The starting design is a nanobody that lies across a largely helical patch of its target, the ethyl tert-butyl ether degradation protein EthD.

Target sequence: MAAICIMYPAGAFNLKYFLNNHMPLVQDTWGSEGLESWEAIQLSPGVPYMLQLVLKFEKMQQWDAASTGPNANKVFDDIANFCSVQPEIMRGTIRDSHRTTLKEKKIFGS

Starting nanobody: QVQLQESGGGLVQAGGSLRLSCAASGNISRIYILGWYRQAPGKEREFVAAINYFGSTRYADSVKGRFTISRDNAKNTVYLQMNSLKPEDTAVYYCASIDGQYWGQGTQVTVSS

Modelled complex:
Amino acid sequence: MAAICIMYPAGAFNLKYFLNNHMPLVQDTWGSEGLESWEAIQLSPGVPYMLQLVLKFEKMQQWDAASTGPNANKVFDDIANFCSVQPEIMRGTIRDSHRTTLKEKKIFGS
Amino acid sequence: QVQLQESGGGLVQAGGSLRLSCAASGNISRIYILGWYRQAPGKEREFVAAINYFGSTRYADSVKGRFTISRDNAKNTVYLQMNSLKPEDTAVYYCASIDGQYWGQGTQVTVSS
């Protein structure tokens, strides 16, 4: 599983537009091109970034194809509508993941 | 409003190398994805490679492992390094935006046997 970590710098950032306009555009554009899931993380104050977006693709080749395809240009063009600077993109491979089960949480044993 | 200018084409022997350049100028602030296309005489134009502003690349199967696309954002220039050239690589090579809105004039690459 590939993870694409997009860091949007602090500054003029329109969170409402990002959530209500940009992310629907991202989903609409890349949902059929291998996008598995995404999370938008509003970062706590004290760092040079406002928001971290994590996009997950099954394979990195799908991100490469999606982000260099003819439909990607509208996603990148839309950045200027909510963020005054170019974001930073980091790519990685998810090596492991786990969701803690109710049994593992041990909350309210019978 | 956007101009794309190719350079670096020429005549080369099979097995040789060439490096093409595509300089972008004008209102280029929104040109995130640039690509190379080629057209041989009597054939349809075909995709060769693309690169986005952030460094992701895509290649046609016929050129994978032989061609490398790269980008210098400070110079607004995209490069195509062509290695292990074959006669079937002979074509006019075009630089273009991925949406097909802007095209260069083309540069001739001729690979002799």

Numbering runs sequentially along each chain, not by an antibody scheme. The binder's CDR1 meets the target around F76 and D77, CDR2 reaches from the helix bearing D64 and T68 to the strand bearing I89 and R91, and CDR3 rests on the G69–P70 loop. Nothing here is measured: the structures are models, and every effect on binding is a computational judgment of the modelled interface. Each mutant is built on and compared with the working design, the best so far.

## Mutant 1: positions 30, 50 and 54

We begin with R30→W, A50→L and F54→I. The binder's R30 hydrogen-bonds to the backbone of target D77, A50 grazes target T68, and F54 lies against target F76, P87 and I89.

The combination is predicted to be deleterious and is dropped. No reliable pose emerges, so we cannot single out a cause.

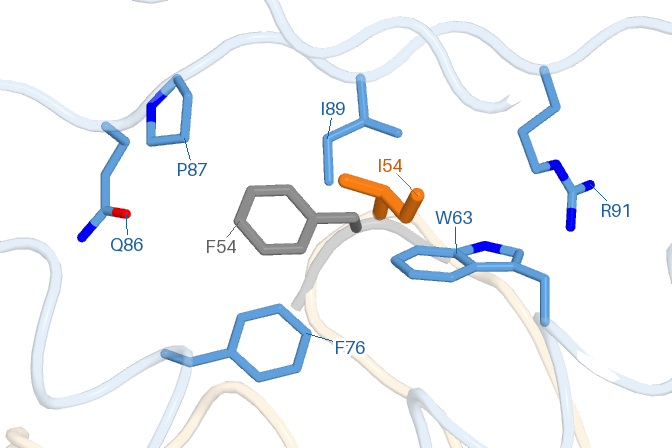
F54→I laid onto the earlier pose near target F76, P87 and I89, with the old side chain gray, the new one orange and target residues blue. Dashes in these pictures mark polar contacts in a single prediction; the description keeps to bonds found in a majority of the models.

## Mutant 2: positions 52, 54 and 58

N52→R, F54→V and R58→S all fall in CDR2. N52 hydrogen-bonds to the side chain and backbone of target S67, F54 covers the nonpolar patch just described, and R58 hydrogen-bonds to target T68.

Predicted binding is reduced, and the starting design stays. The model cannot place this mutant with confidence, perhaps because three sets of contacts are disturbed at once.

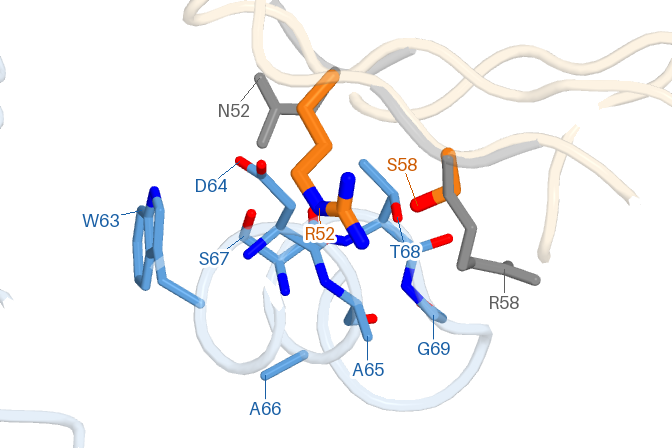
N52→R and R58→S laid onto the earlier pose near target A65, S67 and T68.

## Mutant 3: positions 98 and 99

In CDR3 we make I98→L and D99→E. I98 rests on target G69 and P70, while D99 only brushes target N73.

This mutant is inferior by the score and is set aside. Both changes are conservative, yet the pose becomes uncertain, leaving no contacts to explain why.

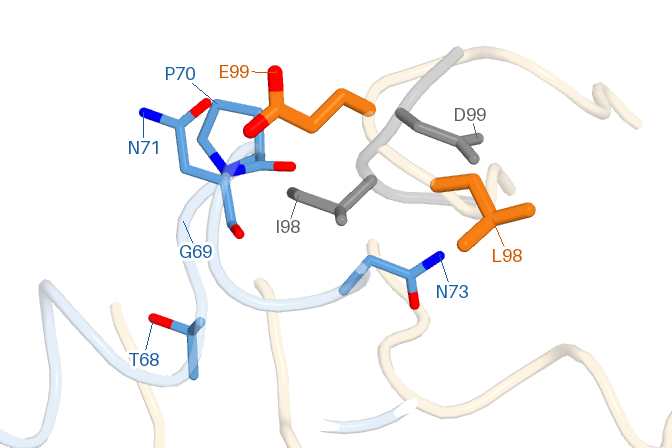
I98→L and D99→E laid onto the earlier pose near target G69, P70 and N73.

## Mutant 4: position 33

I33→V removes one carbon from a CDR1 side chain that touches target T68, A72 and F76.

The modelled interaction gets much stronger, and this becomes the working design. V33 keeps T68 and F76, trades A72 for N73, and hydrogen-bonds to N73 through its backbone. The smaller side chain probably lets the loop settle closer to the helix.

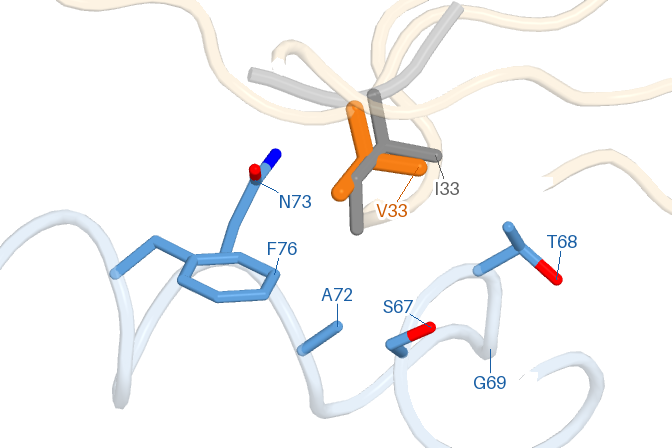
I33→V beside target T68, A72, N73 and F76.

## Mutant 5: positions 56 and 98

S56→D and I98→R introduce two charges. S56 hydrogen-bonds to target W63, D64 and R91, and I98 sits on the target's G69–P70 loop.

The pair is predicted to strengthen binding, and both are carried forward. D56 keeps a hydrogen bond to W63 and forms a salt bridge with R91, though it lies near the like-charged D64. R98 retains the loop contacts and bonds to the backbone of target T68, while binder R58 lets go of T68. Either new interaction could account for the gain.

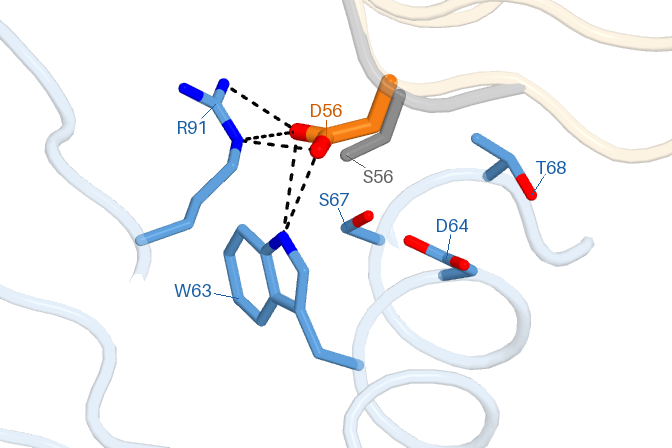
S56→D among target W63, D64 and R91.

## Mutant 6: positions 52 and 54

Next come N52→K and F54→W. N52 holds target S67, and F54, besides its nonpolar contacts, now makes a backbone hydrogen bond to target R91.

Predicted binding is sharply reduced, so neither is kept. There is no dependable pose to inspect, but lysine is probably too long to reproduce asparagine's bonds.

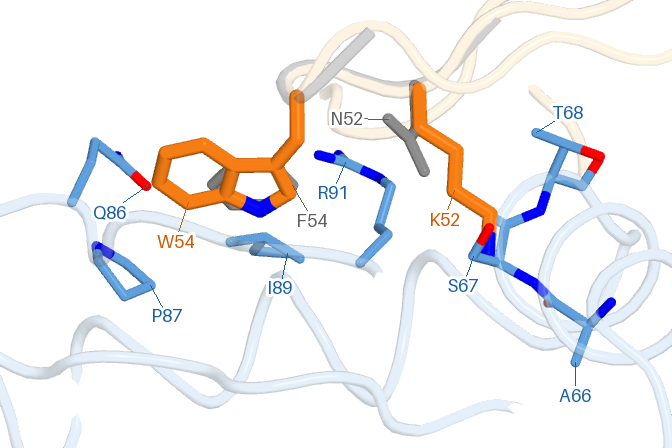
F54→W and N52→K laid onto the earlier pose near target S67, P87, I89 and R91.

## Mutant 7: position 98

R98→L replaces the arginine that lies on target G69 and P70 and bonds to the T68 backbone.

The change is predicted to be strongly deleterious, and R98 stays. Leucine scarcely reaches those residues, and binder Y32 also loses target Q86. Leucine cannot donate a side-chain hydrogen bond, and its shape seems to fit the loop less well than the original isoleucine's did.

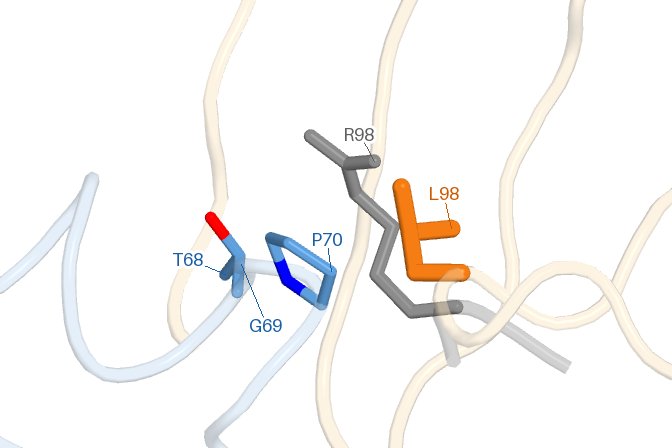
R98→L beside target T68, G69 and P70.

## Mutant 8: positions 50 and 98

A50→I enlarges a residue that just grazes target T68, while R98→S shortens the one spanning target T68 to P70.

Together they are predicted to be about neutral and are not adopted. I50 now presses on T68, binder R58 regains its bonds there, and S98 hydrogen-bonds to target N73 and the G69 backbone. These contacts may make up for the lost arginine.

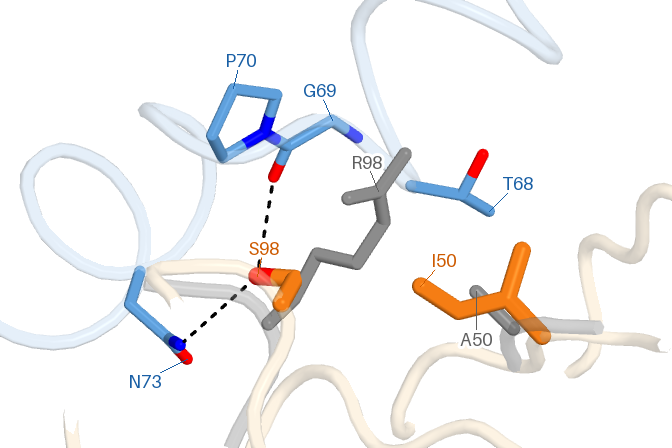
R98→S and A50→I near target T68, G69, P70 and N73.

## Mutant 9: positions 52 and 98

N52→T alters the partner of target S67, and R98→Y puts a ring where arginine meets target T68, G69 and P70.

By the score this mutant is far inferior, and it is discarded. Its placement is uncertain, and this result alone cannot divide the loss between the changes.

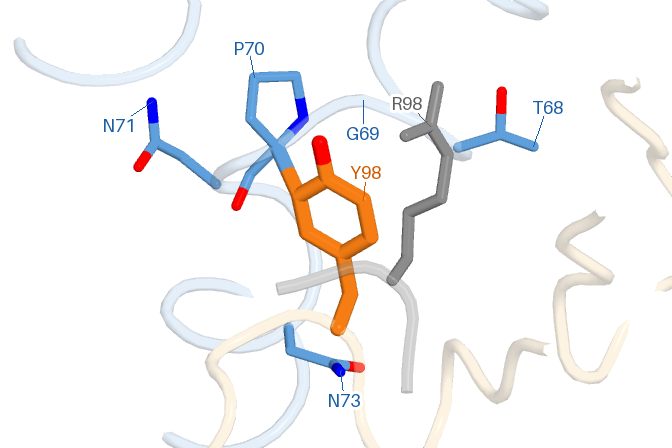
R98→Y near target T68, G69, P70 and N73.

## Mutant 10: position 58

R58→N shortens a side chain whose only remaining contact is with target A65.

Predicted binding is improved, and N58 joins the working design. It merely skims target D64, A65 and T68, so contacts do not explain the gain. Possibly a long, flexible arginine is a burden once it has lost its hydrogen bonds.

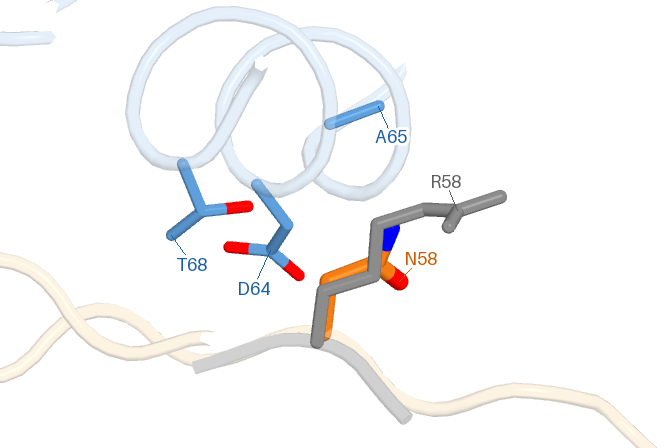
R58→N near target D64, A65 and T68.

## Mutant 11: position 52

N52→T now appears alone, at the residue that bonds twice to target S67 and touches T68.

The modelled interaction gets much weaker, so N52 remains. Threonine still touches both residues but makes neither hydrogen bond, and binder F54 loses its bond to target R91. Asparagine's reach and amide group appear to matter, which fits the losses in every mutant that replaces it.

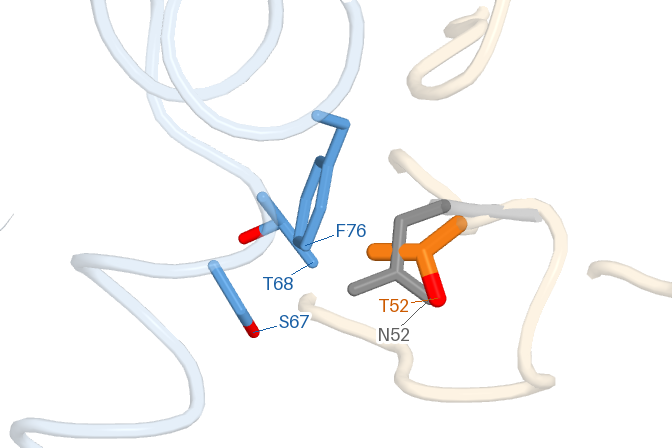
N52→T beside target S67, T68 and F76.

## Mutant 12: position 29

S29→R changes a CDR1 residue with no consistent target contact.

Predicted binding is essentially unchanged, and serine is retained. The arginine only brushes target D77, probably too fleetingly for the opposite charges to help.

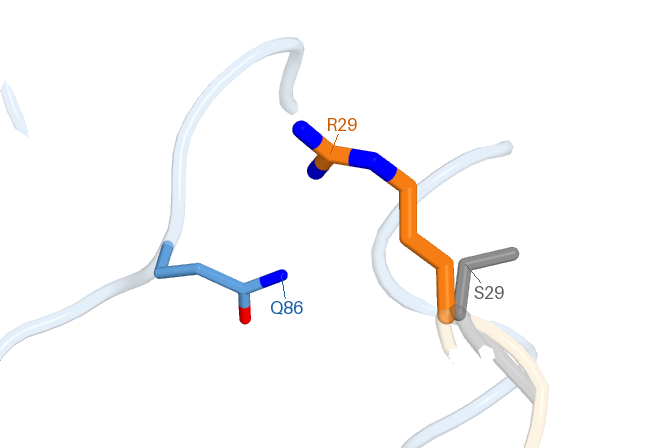
S29→R with target Q86.

## Mutant 13: positions 31, 51 and 101

I31→V, I51→L and Q101→K are all peripheral. I31 grazes target N73, I51 grazes target T68, and Q101 has no lasting contact.

The mutant is superior by the score, and all three are carried forward. The new residues touch the target no more than the old, but CDR1 contacts shift. Binder R30 gains a salt bridge to target D77, and R30 and Y32 engage target N73 as V33 releases it. The benefit is probably indirect and cannot be assigned to one change.

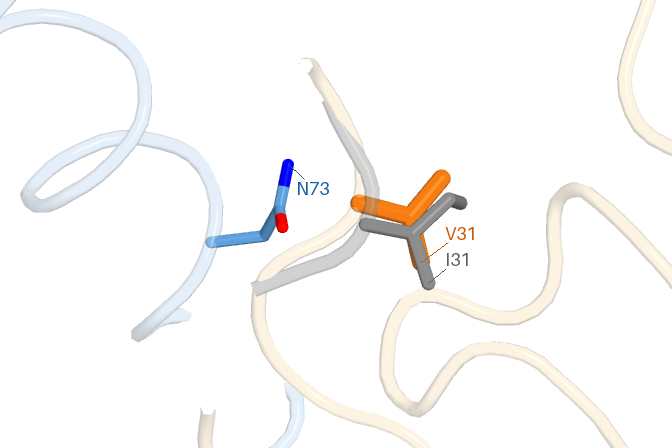
I31→V beside target N73.

## Mutant 14: positions 31 and 53

V31→L enlarges a residue at the edge of target N73, and Y53→F removes the hydroxyl from a ring resting on target Q86.

These changes are predicted to weaken binding and are dropped. L31 reaches target I79 and Q86, and F53 adds target F76 and P87, but binder R30 loses D77 and N73. The extra packing apparently does not repay those polar losses.

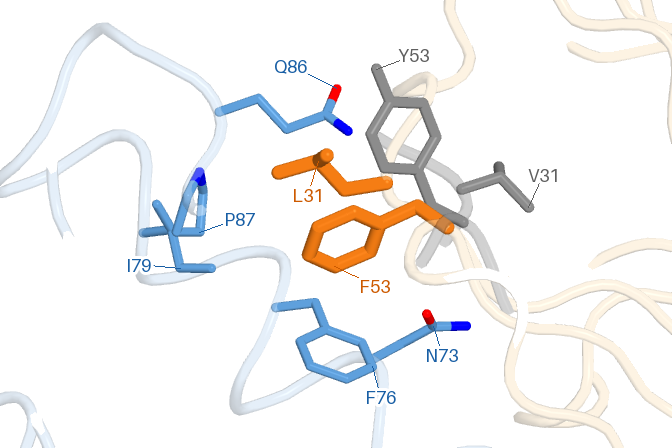
Y53→F and V31→L near target F76, I79, Q86 and P87.

## Mutant 15: positions 54 and 98

F54→W is paired with R98→S. F54 covers target F76, P87 and I89 and bonds to R91, while R98 holds target T68 to P70.

Predicted binding is reduced, and the working design stands. W54 covers the same patch but bonds to the P87 backbone instead of R91, and S98 bonds only to the G69 backbone. Binder R30 again loses its salt bridge, which may contribute, though neither change is isolated.

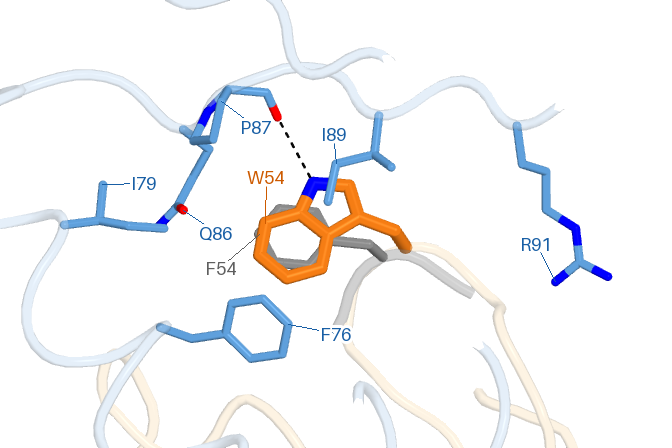
F54→W against target F76, P87, I89 and R91.

## Mutant 16: position 32

Y32→R replaces a ring that touches target N73, F76, D77 and Q86 and hydrogen-bonds to Q86.

The change is predicted to weaken binding greatly and is not kept. Arginine preserves the other contacts but loses Q86, and it forms no salt bridge with D77. Tyrosine's rigid ring and hydroxyl seem better suited to linking the helix with the Q86 loop.

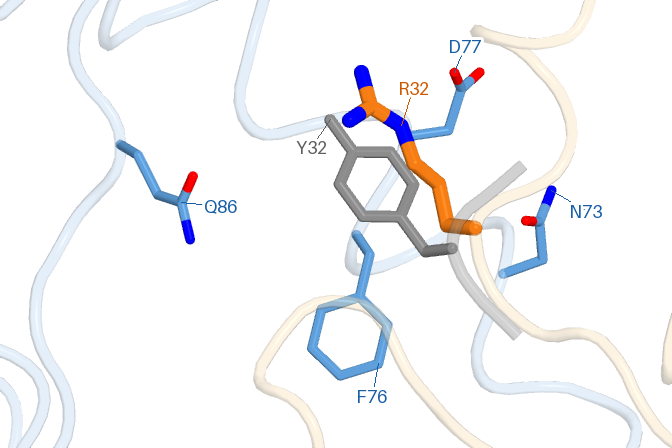
Y32→R among target N73, F76, D77 and Q86.

## What the predictions favor

The best design is mutant 13, carrying I31→V, I33→V, I51→L, S56→D, R58→N, I98→R and Q101→K. Its interface is modelled with confidence, and its predicted binding is far better than at the start.

Final nanobody: QVQLQESGGGLVQAGGSLRLSCAASGNISRVYVLGWYRQAPGKEREFVAALNYFGDTNYADSVKGRFTISRDNAKNTVYLQMNSLKPEDTAVYYCASRDGKYWGQGTQVTVSS

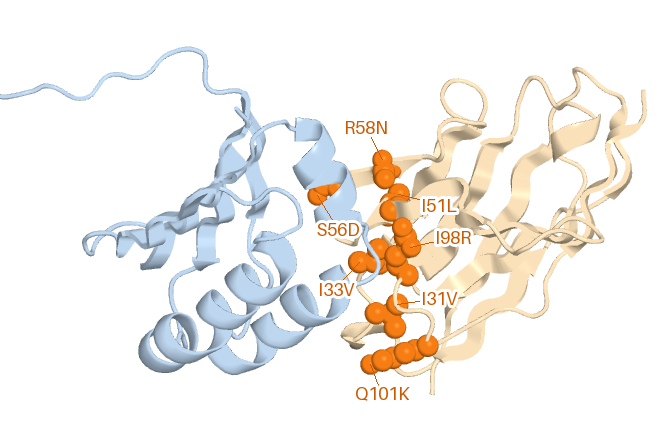
The final complex, with the target pale blue, the binder pale orange and side chains that differ from the start as orange spheres.

The predictions favor a nonpolar core around target F76, ringed by well-placed polar bonds. The clearest binder preferences are a small valine at 33 against target T68 and F76, tyrosine at 32 reaching Q86, and asparagine at 52 bonding to S67. Phenylalanine at 54 covers target F76, P87 and I89, although its replacements are only tested alongside other changes.

Around that core, the favored design pairs binder R30 with target D77 and binder D56 with target R91. Arginine at 98 bonds to the target's backbone beside the G69–P70 loop, and at 58 asparagine is preferred to arginine once R98 is present.

The predictions argue against replacing binder N52 or Y32, placing leucine at 98, and adding packing at the expense of the R30 salt bridge. An extra positive charge at 29 brings no predicted gain.